Researcher: The target is a bacterial BFD-like [2Fe-2S]-binding domain-containing protein.

Target sequence: MEQSIQNLNPPNWQACVTTIKCDLIDDFVSIMVKKDWSSKCTWYDSYKAPTLNSKKKIKPDRSTKKRIGLCQGPLCSYVINYREKLINETKGTSN

Starting minibinder: SKEAERLLKNYAKMFKMMADFLKEEGKPGLIKHLEDDEEVMELMKEGLSEKKMKEFINKMTEKQKKKPLSLEEMIILMKEFGIKLLLNN

Modeller: Every structure and binding outcome here is a computed prediction, not a measurement.

Researcher: The first design swaps the binder's M to Y at position 17 and H to Y at position 33. What is the predicted effect on binding?

Modeller: Decline. In the starting helix 1, M17 lies against target M32, K40 and T42, while the loop residue H33 touches target V17. The variant cannot be placed reliably, so its contacts are unknown and any explanation is doubtful. The starting design remains the baseline.

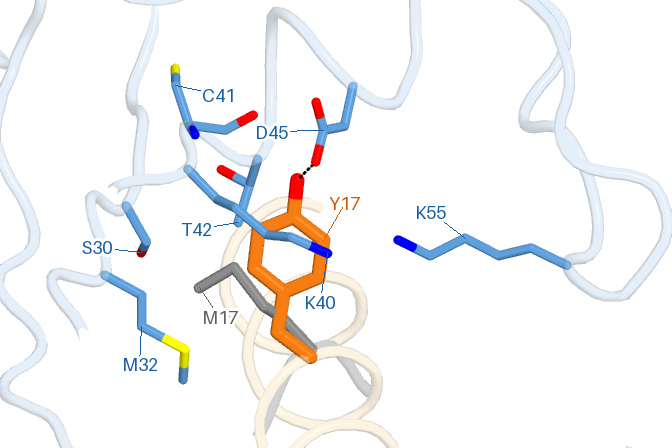
M to Y at position 17 near target M32, K40 and T42, with the old side chain gray, the new one orange and target residues blue. Here and below, any dashes link polar atoms that lie close in one sampled model; the text follows the consensus of the predictions, so the two can differ.

Researcher: Any binding penalty from Y to E at position 11 with L to K at position 43?

Modeller: None; the prediction is a large bonus. In helix 1, Y11 rests against target T19, whereas E11 hydrogen-bonds to it. In helix 2, K43 gives up leucine's contact with target F28.

The binder also settles differently. Its E24 forms a salt bridge with target K34, and its Q64 hydrogen-bonds to the backbone of target V17 and touches T18. Binder E3, L30 and K32 lose contacts with target K21, Q14 and W13, respectively. A carboxylate suits threonine's hydroxyl, but the gain may come from the wider rearrangement. Both swaps enter the baseline.

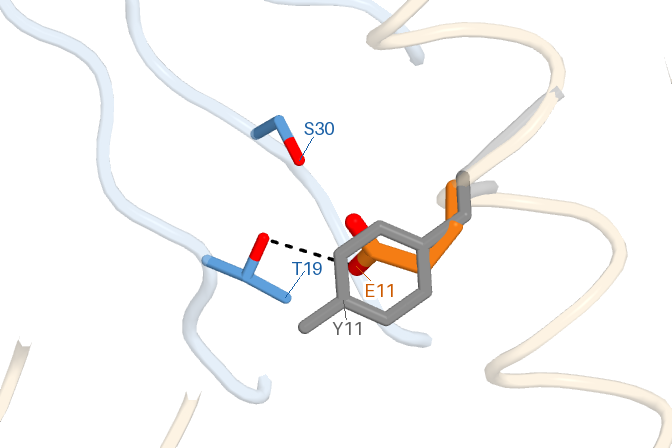
Y to E at position 11, with target T19 and S30.

Researcher: Would K to Y at position 27 and L to I at position 69 make binding worse or better?

Modeller: Much worse, in the prediction. Both sit in loops. K27 only grazes target Q14, and tyrosine makes no lasting contact. I69 keeps leucine's backbone hydrogen bond with target V17, yet binder E11, E24 and Q64 lose their polar links. Isoleucine's branching near the backbone might disturb the loop, though tyrosine could also be responsible. The baseline stays.

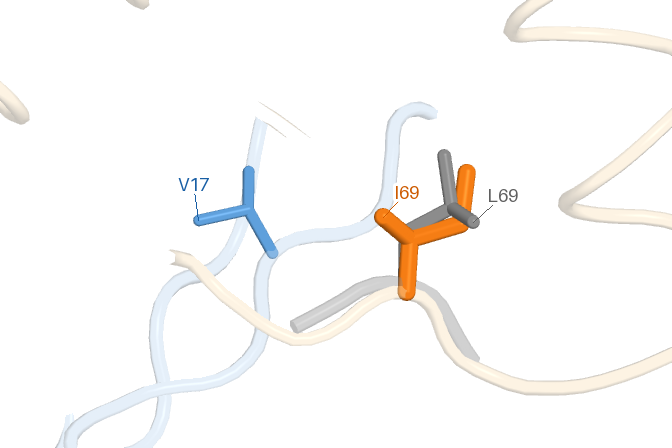
L to I at position 69, beside target V17.

Researcher: Where does E to K at position 3 with L to F at position 69 land relative to the baseline?

Modeller: Far below it in predicted binding. The helix 1 contact with target F28 fades with K3, and F69 loses the backbone bond to target V17. Nearby, binder L71 leaves target A15 and M32. That suggests the loop is displaced from the target's strand, but the charge reversal may contribute too.

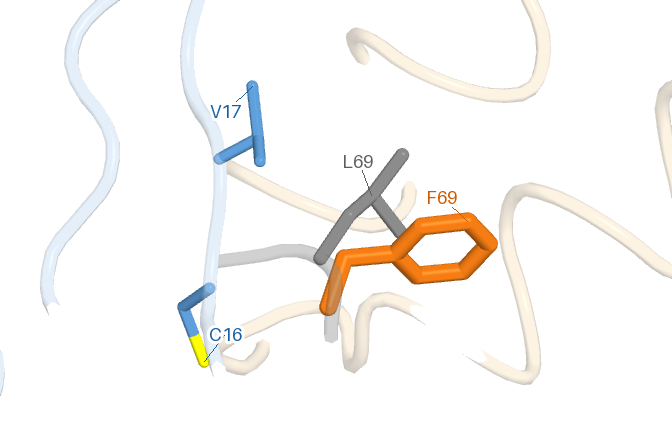
L to F at position 69, with target C16 and V17.

Researcher: Are M to A at position 17 and D to F at position 37 likely to hurt the interaction?

Modeller: Yes, they are expected to hurt it badly. M17 spans target S30, M32, K40 and T42, while alanine only brushes M32 and T42. In helix 2, F37 loses aspartate's contact with target I58. A methyl group cannot fill the space of a long, flexible methionine, which plausibly explains part of the loss.

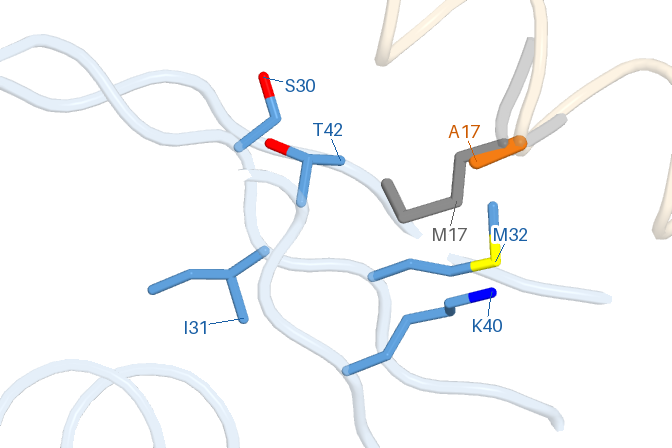
M to A at position 17, facing target S30, M32, K40 and T42.

Researcher: Suppose we swap R to W at position 6 and E to Y at position 35. Is that an upgrade?

Modeller: No, a large predicted downgrade, with no trustworthy binding arrangement to inspect. In the baseline, helix 1's R6 pairs with target D27, hydrogen-bonds to the D26 backbone and lies against F28, though it is near the like-charged R67. The loop residue E35 scarcely reaches target K56. Both swaps replace charges with bulky rings, but the cause is uncertain.

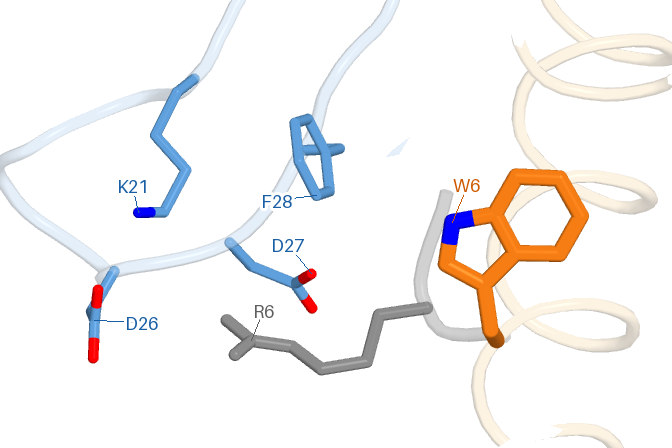
R to W at position 6, overlaid on the earlier pose, with target D26, D27 and F28.

Researcher: How would you sum up M to L at position 14 with Q to E at position 64?

Modeller: A steep predicted decline. In helix 1, leucine keeps methionine's contacts with target V17 and S30. In helix 3, E64 loses glutamine's hold on target V17 and T18, and binder L69 loses its backbone bond. Glutamine's amide can donate a hydrogen bond to a backbone carbonyl, whereas charged glutamate cannot, making this swap the likelier cause.

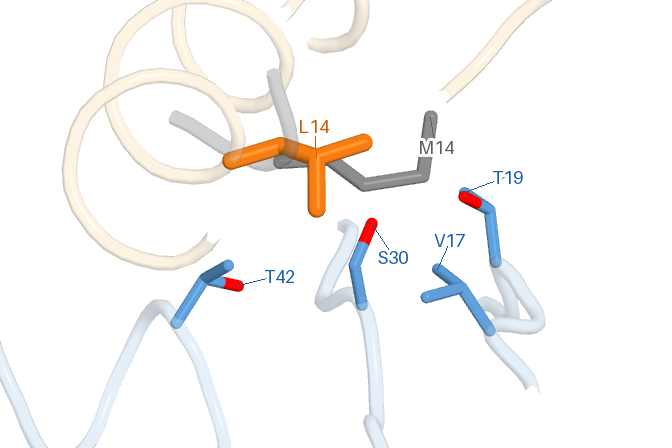
M to L at position 14, with target V17, T19 and S30.

Researcher: Is there a penalty for L to A at position 69 and M to K at position 74?

Modeller: Yes, a heavy one is predicted. A69 loses the backbone bond with target V17, and K74 in helix 4 loses methionine's faint contact with the same residue. Binder E11 and Q64 also lose their hydrogen bonds. Alanine has the same backbone groups as leucine, so I infer that one or both hydrophobic side chains help position the loop.

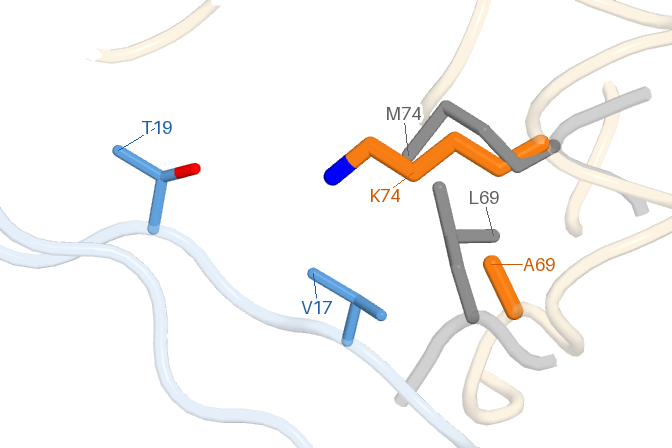
L to A at position 69 and M to K at position 74, near target V17 and T19.

Researcher: Worse or better with N to L at position 10 and Q to E at position 64?

Modeller: Far worse, as modelled. N10 in helix 1 hydrogen-bonds to target S30 and T42. Leucine still touches target F28 and V29 and adds T19, but cannot bond to those hydroxyls. E64 finds a hydrogen bond to target T18 while losing the one to V17. Either swap could account for the drop.

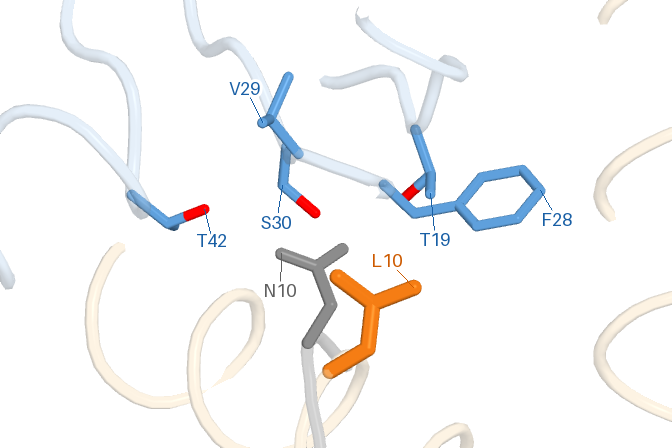
N to L at position 10, among target T19, F28, V29, S30 and T42.

Researcher: Where do E to Q at position 3 and L to Y at position 69 put us?

Modeller: Below the baseline in predicted binding. Q3 still lies against target F28, and Y69 retains the backbone bond with target V17, so the contacts don't explain the decline. Every replacement for L69 so far fares worse, although each comes with a second swap.

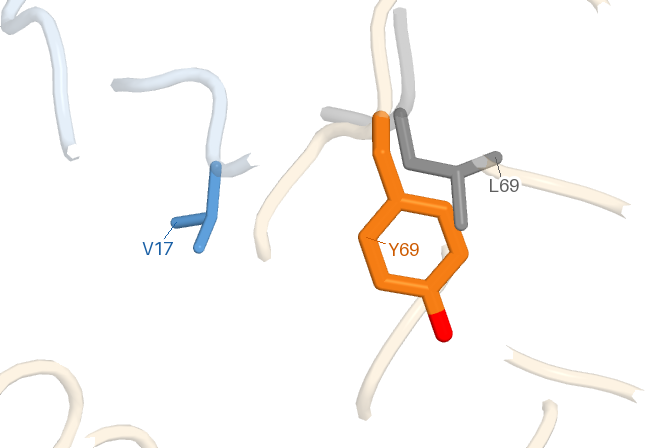
L to Y at position 69, next to target V17.

Researcher: Should K to M at position 13 with D to A at position 37 hurt binding?

Modeller: No, predicted binding stays about the same. In helix 1, methionine keeps lysine's contacts with target T42 and I58 but loses S46 and Y47, including the hydrogen bond to Y47. A37 still touches target I58, and binder R6, K9 and N10 gain contacts. Neither original charge appears essential here. The baseline is unchanged.

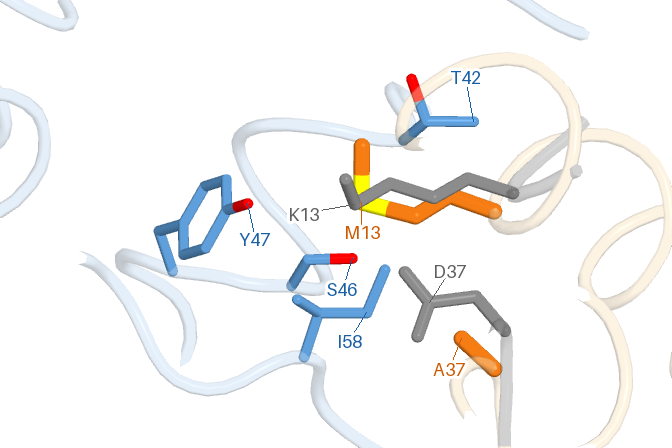
K to M at position 13 and D to A at position 37, with target T42, S46, Y47 and I58.

Researcher: Would E to D at position 50 plus Q to E at position 64 be an upgrade?

Modeller: No, a major downgrade is predicted. Position 50 in helix 3 has no persistent target contact with either residue. E64 leaves target V17 and T18 and merely skims T19, while binder P68 loses target E89. All three designs carrying E64 fall sharply, which suggests that negative charge is poorly accommodated here.

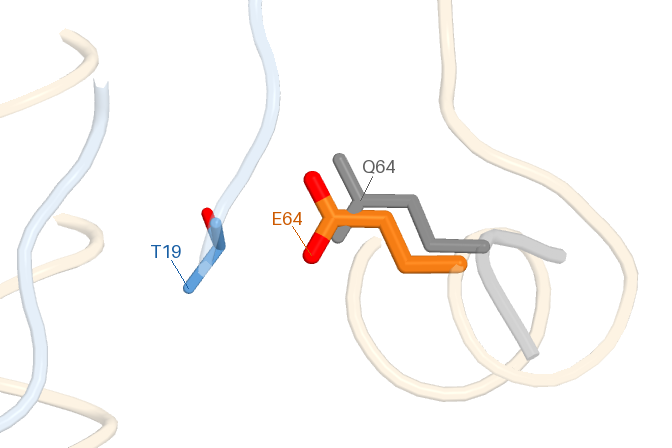
Q to E at position 64 near target T19, with the old binder overlaid on the new pose.

Researcher: What is the effect of R to H at position 6 and L to F at position 7?

Modeller: Essentially none is predicted. H6 gives up arginine's salt bridge and hydrogen bond, only brushing target D27 and F28. Beside it in helix 1, F7 keeps leucine's contact with target F28 and reaches T19, perhaps compensating. Binder Q64 also loses its bond to target V17, so that bond alone seems unlikely to explain the E64 results. Neither swap is kept.

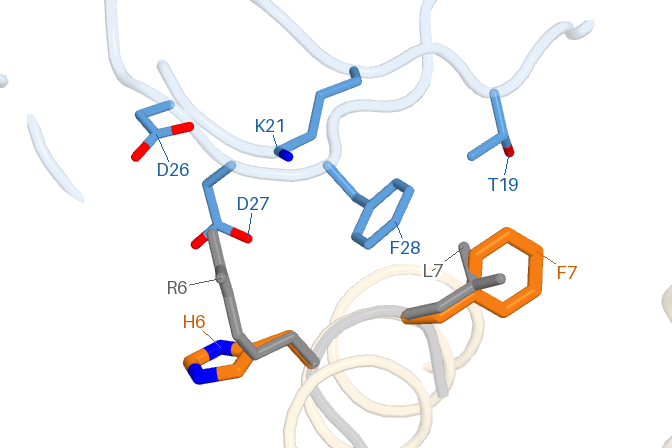
R to H at position 6 and L to F at position 7, with target T19, D27 and F28.

Researcher: Any penalty from L to F at position 34 and T to Q at position 61?

Modeller: None; it's a predicted bonus. Neither position 34, in a loop, nor 61, in helix 3, holds a target contact before or after. Elsewhere, binder N10 gains a hydrogen bond to the backbone of target S30, while binder M14 loses target V17. The swaps may adjust the binder's own packing, but the contacts offer no clear explanation. Both join the baseline.

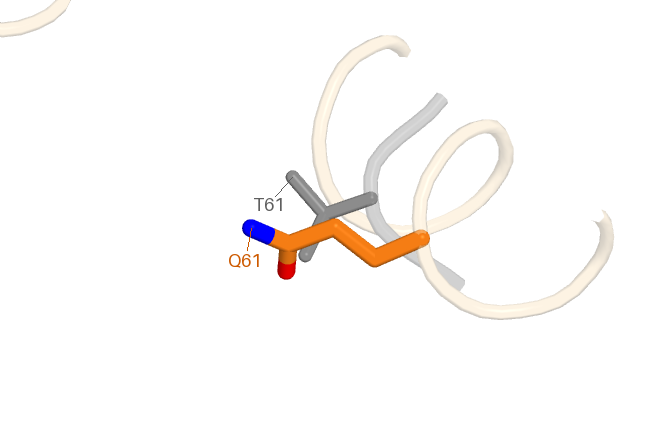
T to Q at position 61, with no target residue close enough to show.

Researcher: Would E to L at position 25 and S to G at position 70 make it worse or better?

Modeller: Neither, by the prediction. At the end of helix 1, L25 exchanges a salt bridge with target K35 for contact with target Q14. In the loop, glycine loses serine's contact with target W13 and only grazes A15 and C16. Binder L71 loses some packing, while E11 gains some against target T19. These changes may offset one another, and the baseline stands.

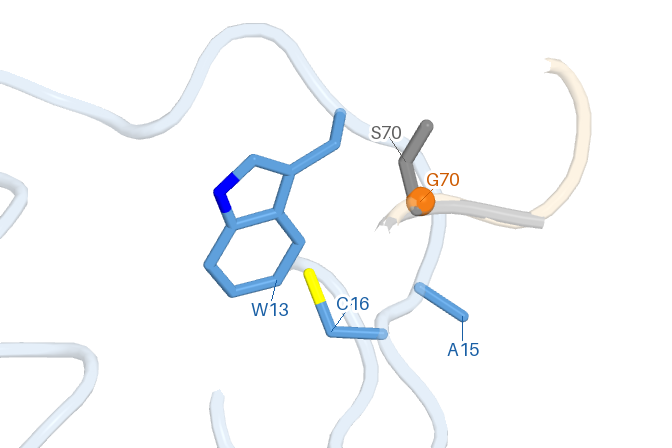
S to G at position 70, with target W13, A15 and C16.

Researcher: Where does R to K at position 6 with Q to M at position 64 land?

Modeller: On par with the baseline in predicted binding. K6 rests against target F28, losing arginine's bonds to D26 and D27 but also its closeness to the positive K21 and R67. M64 replaces glutamine's hydrogen bond with packing across target V17, T18 and T19. Position 64 thus seems to accept a neutral side chain, polar or hydrophobic. Neither swap is carried forward.

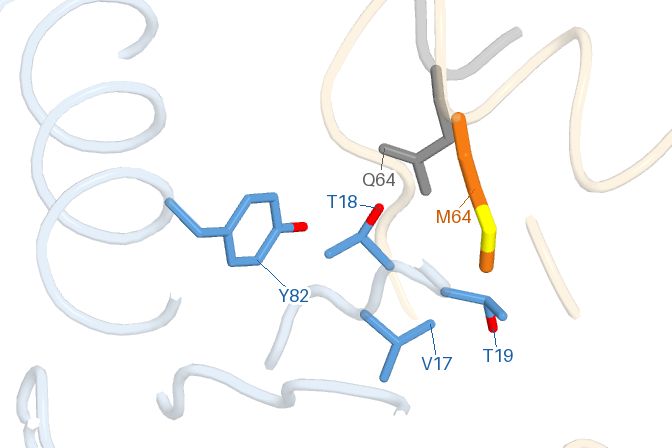
Q to M at position 64, alongside target V17, T18 and T19.

Researcher: Are K to E at position 43 and K to P at position 67 likely to hurt?

Modeller: Yes, severely, in the prediction. Neither position has a stable target contact before or after, yet binder E11 and Q64 lose their links to target T19, V17 and T18. Proline may constrain the loop leading to L69, or the charge reversal may disturb helix 2. Either would be an indirect effect.

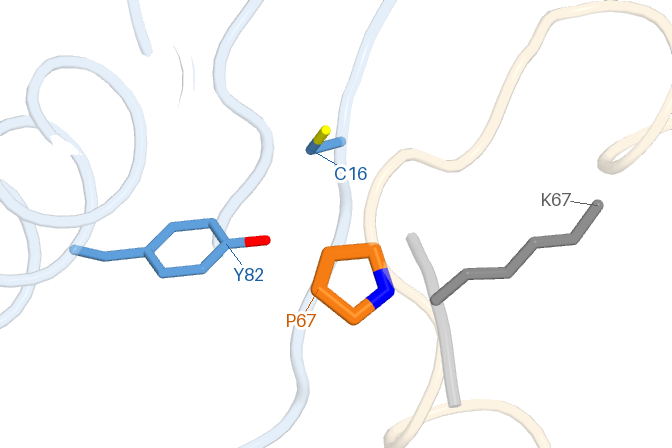
K to P at position 67 near target C16 and Y82, with the old binder overlaid on the new pose.

Researcher: Suppose we swap F to I at position 21 and L to K at position 71. An upgrade?

Modeller: No, a large predicted downgrade. In helix 1, isoleucine keeps target M32 and K34 but loses the ring's reach to Q14 and A15. In helix 4, L71 forms a backbone hydrogen bond with target A15 and nestles against A15, V17 and M32. Lysine loses all of this, and the binder repositions. This nonpolar patch probably suits neither reduced coverage nor a charge.

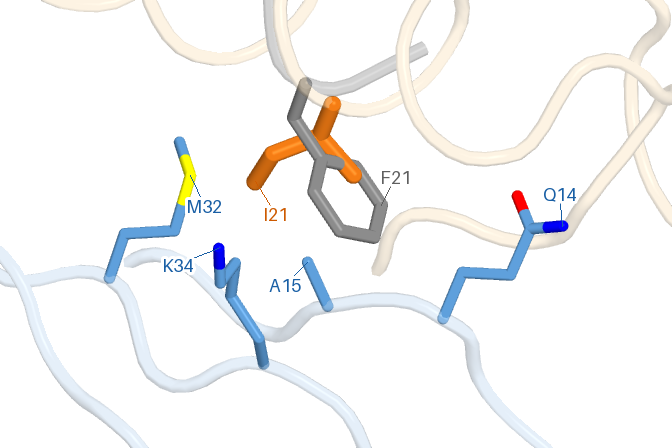
F to I at position 21, with target Q14, A15, M32 and K34.

Researcher: Which design is best overall?

Modeller: The one with Y to E at position 11, L to F at position 34, L to K at position 43 and T to Q at position 61. It is predicted to bind far better than the start, with a confidently modelled interface.

Final sequence: SKEAERLLKNEAKMFKMMADFLKEEGKPGLIKHFEDDEEVMEKMKEGLSEKKMKEFINKMQEKQKKKPLSLEEMIILMKEFGIKLLLNN

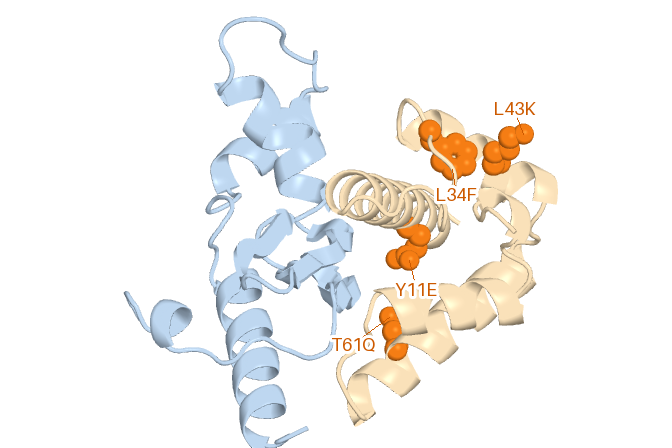
The whole final complex, with the target pale blue, the binder pale orange and side chains that differ from the start as orange spheres.

Researcher: What does this target want from a binder?

Modeller: The predictions favor hydrophobic coverage of the target's strands around A15, V17 and M32, supplied by a long methionine at binder position 17, an aromatic ring at 21 and leucine at 71. They favor polar partners for the target's hydroxyls: binder N10 for S30 and T42, and binder E11 for T19. Binder L69 and L71 should keep their backbone bonds to target V17 and A15, with a neutral residue such as glutamine or methionine at 64.

Binder positions 6, 7, 13, 25, 37 and 70 tolerate some substitutions. The predictions argue against glutamate at 64, replacing L69, alanine or tyrosine at 17, lysine at 71 or 74, and proline at 67. Because the swaps all come in pairs, these preferences are inferences, best supported at positions 64 and 69.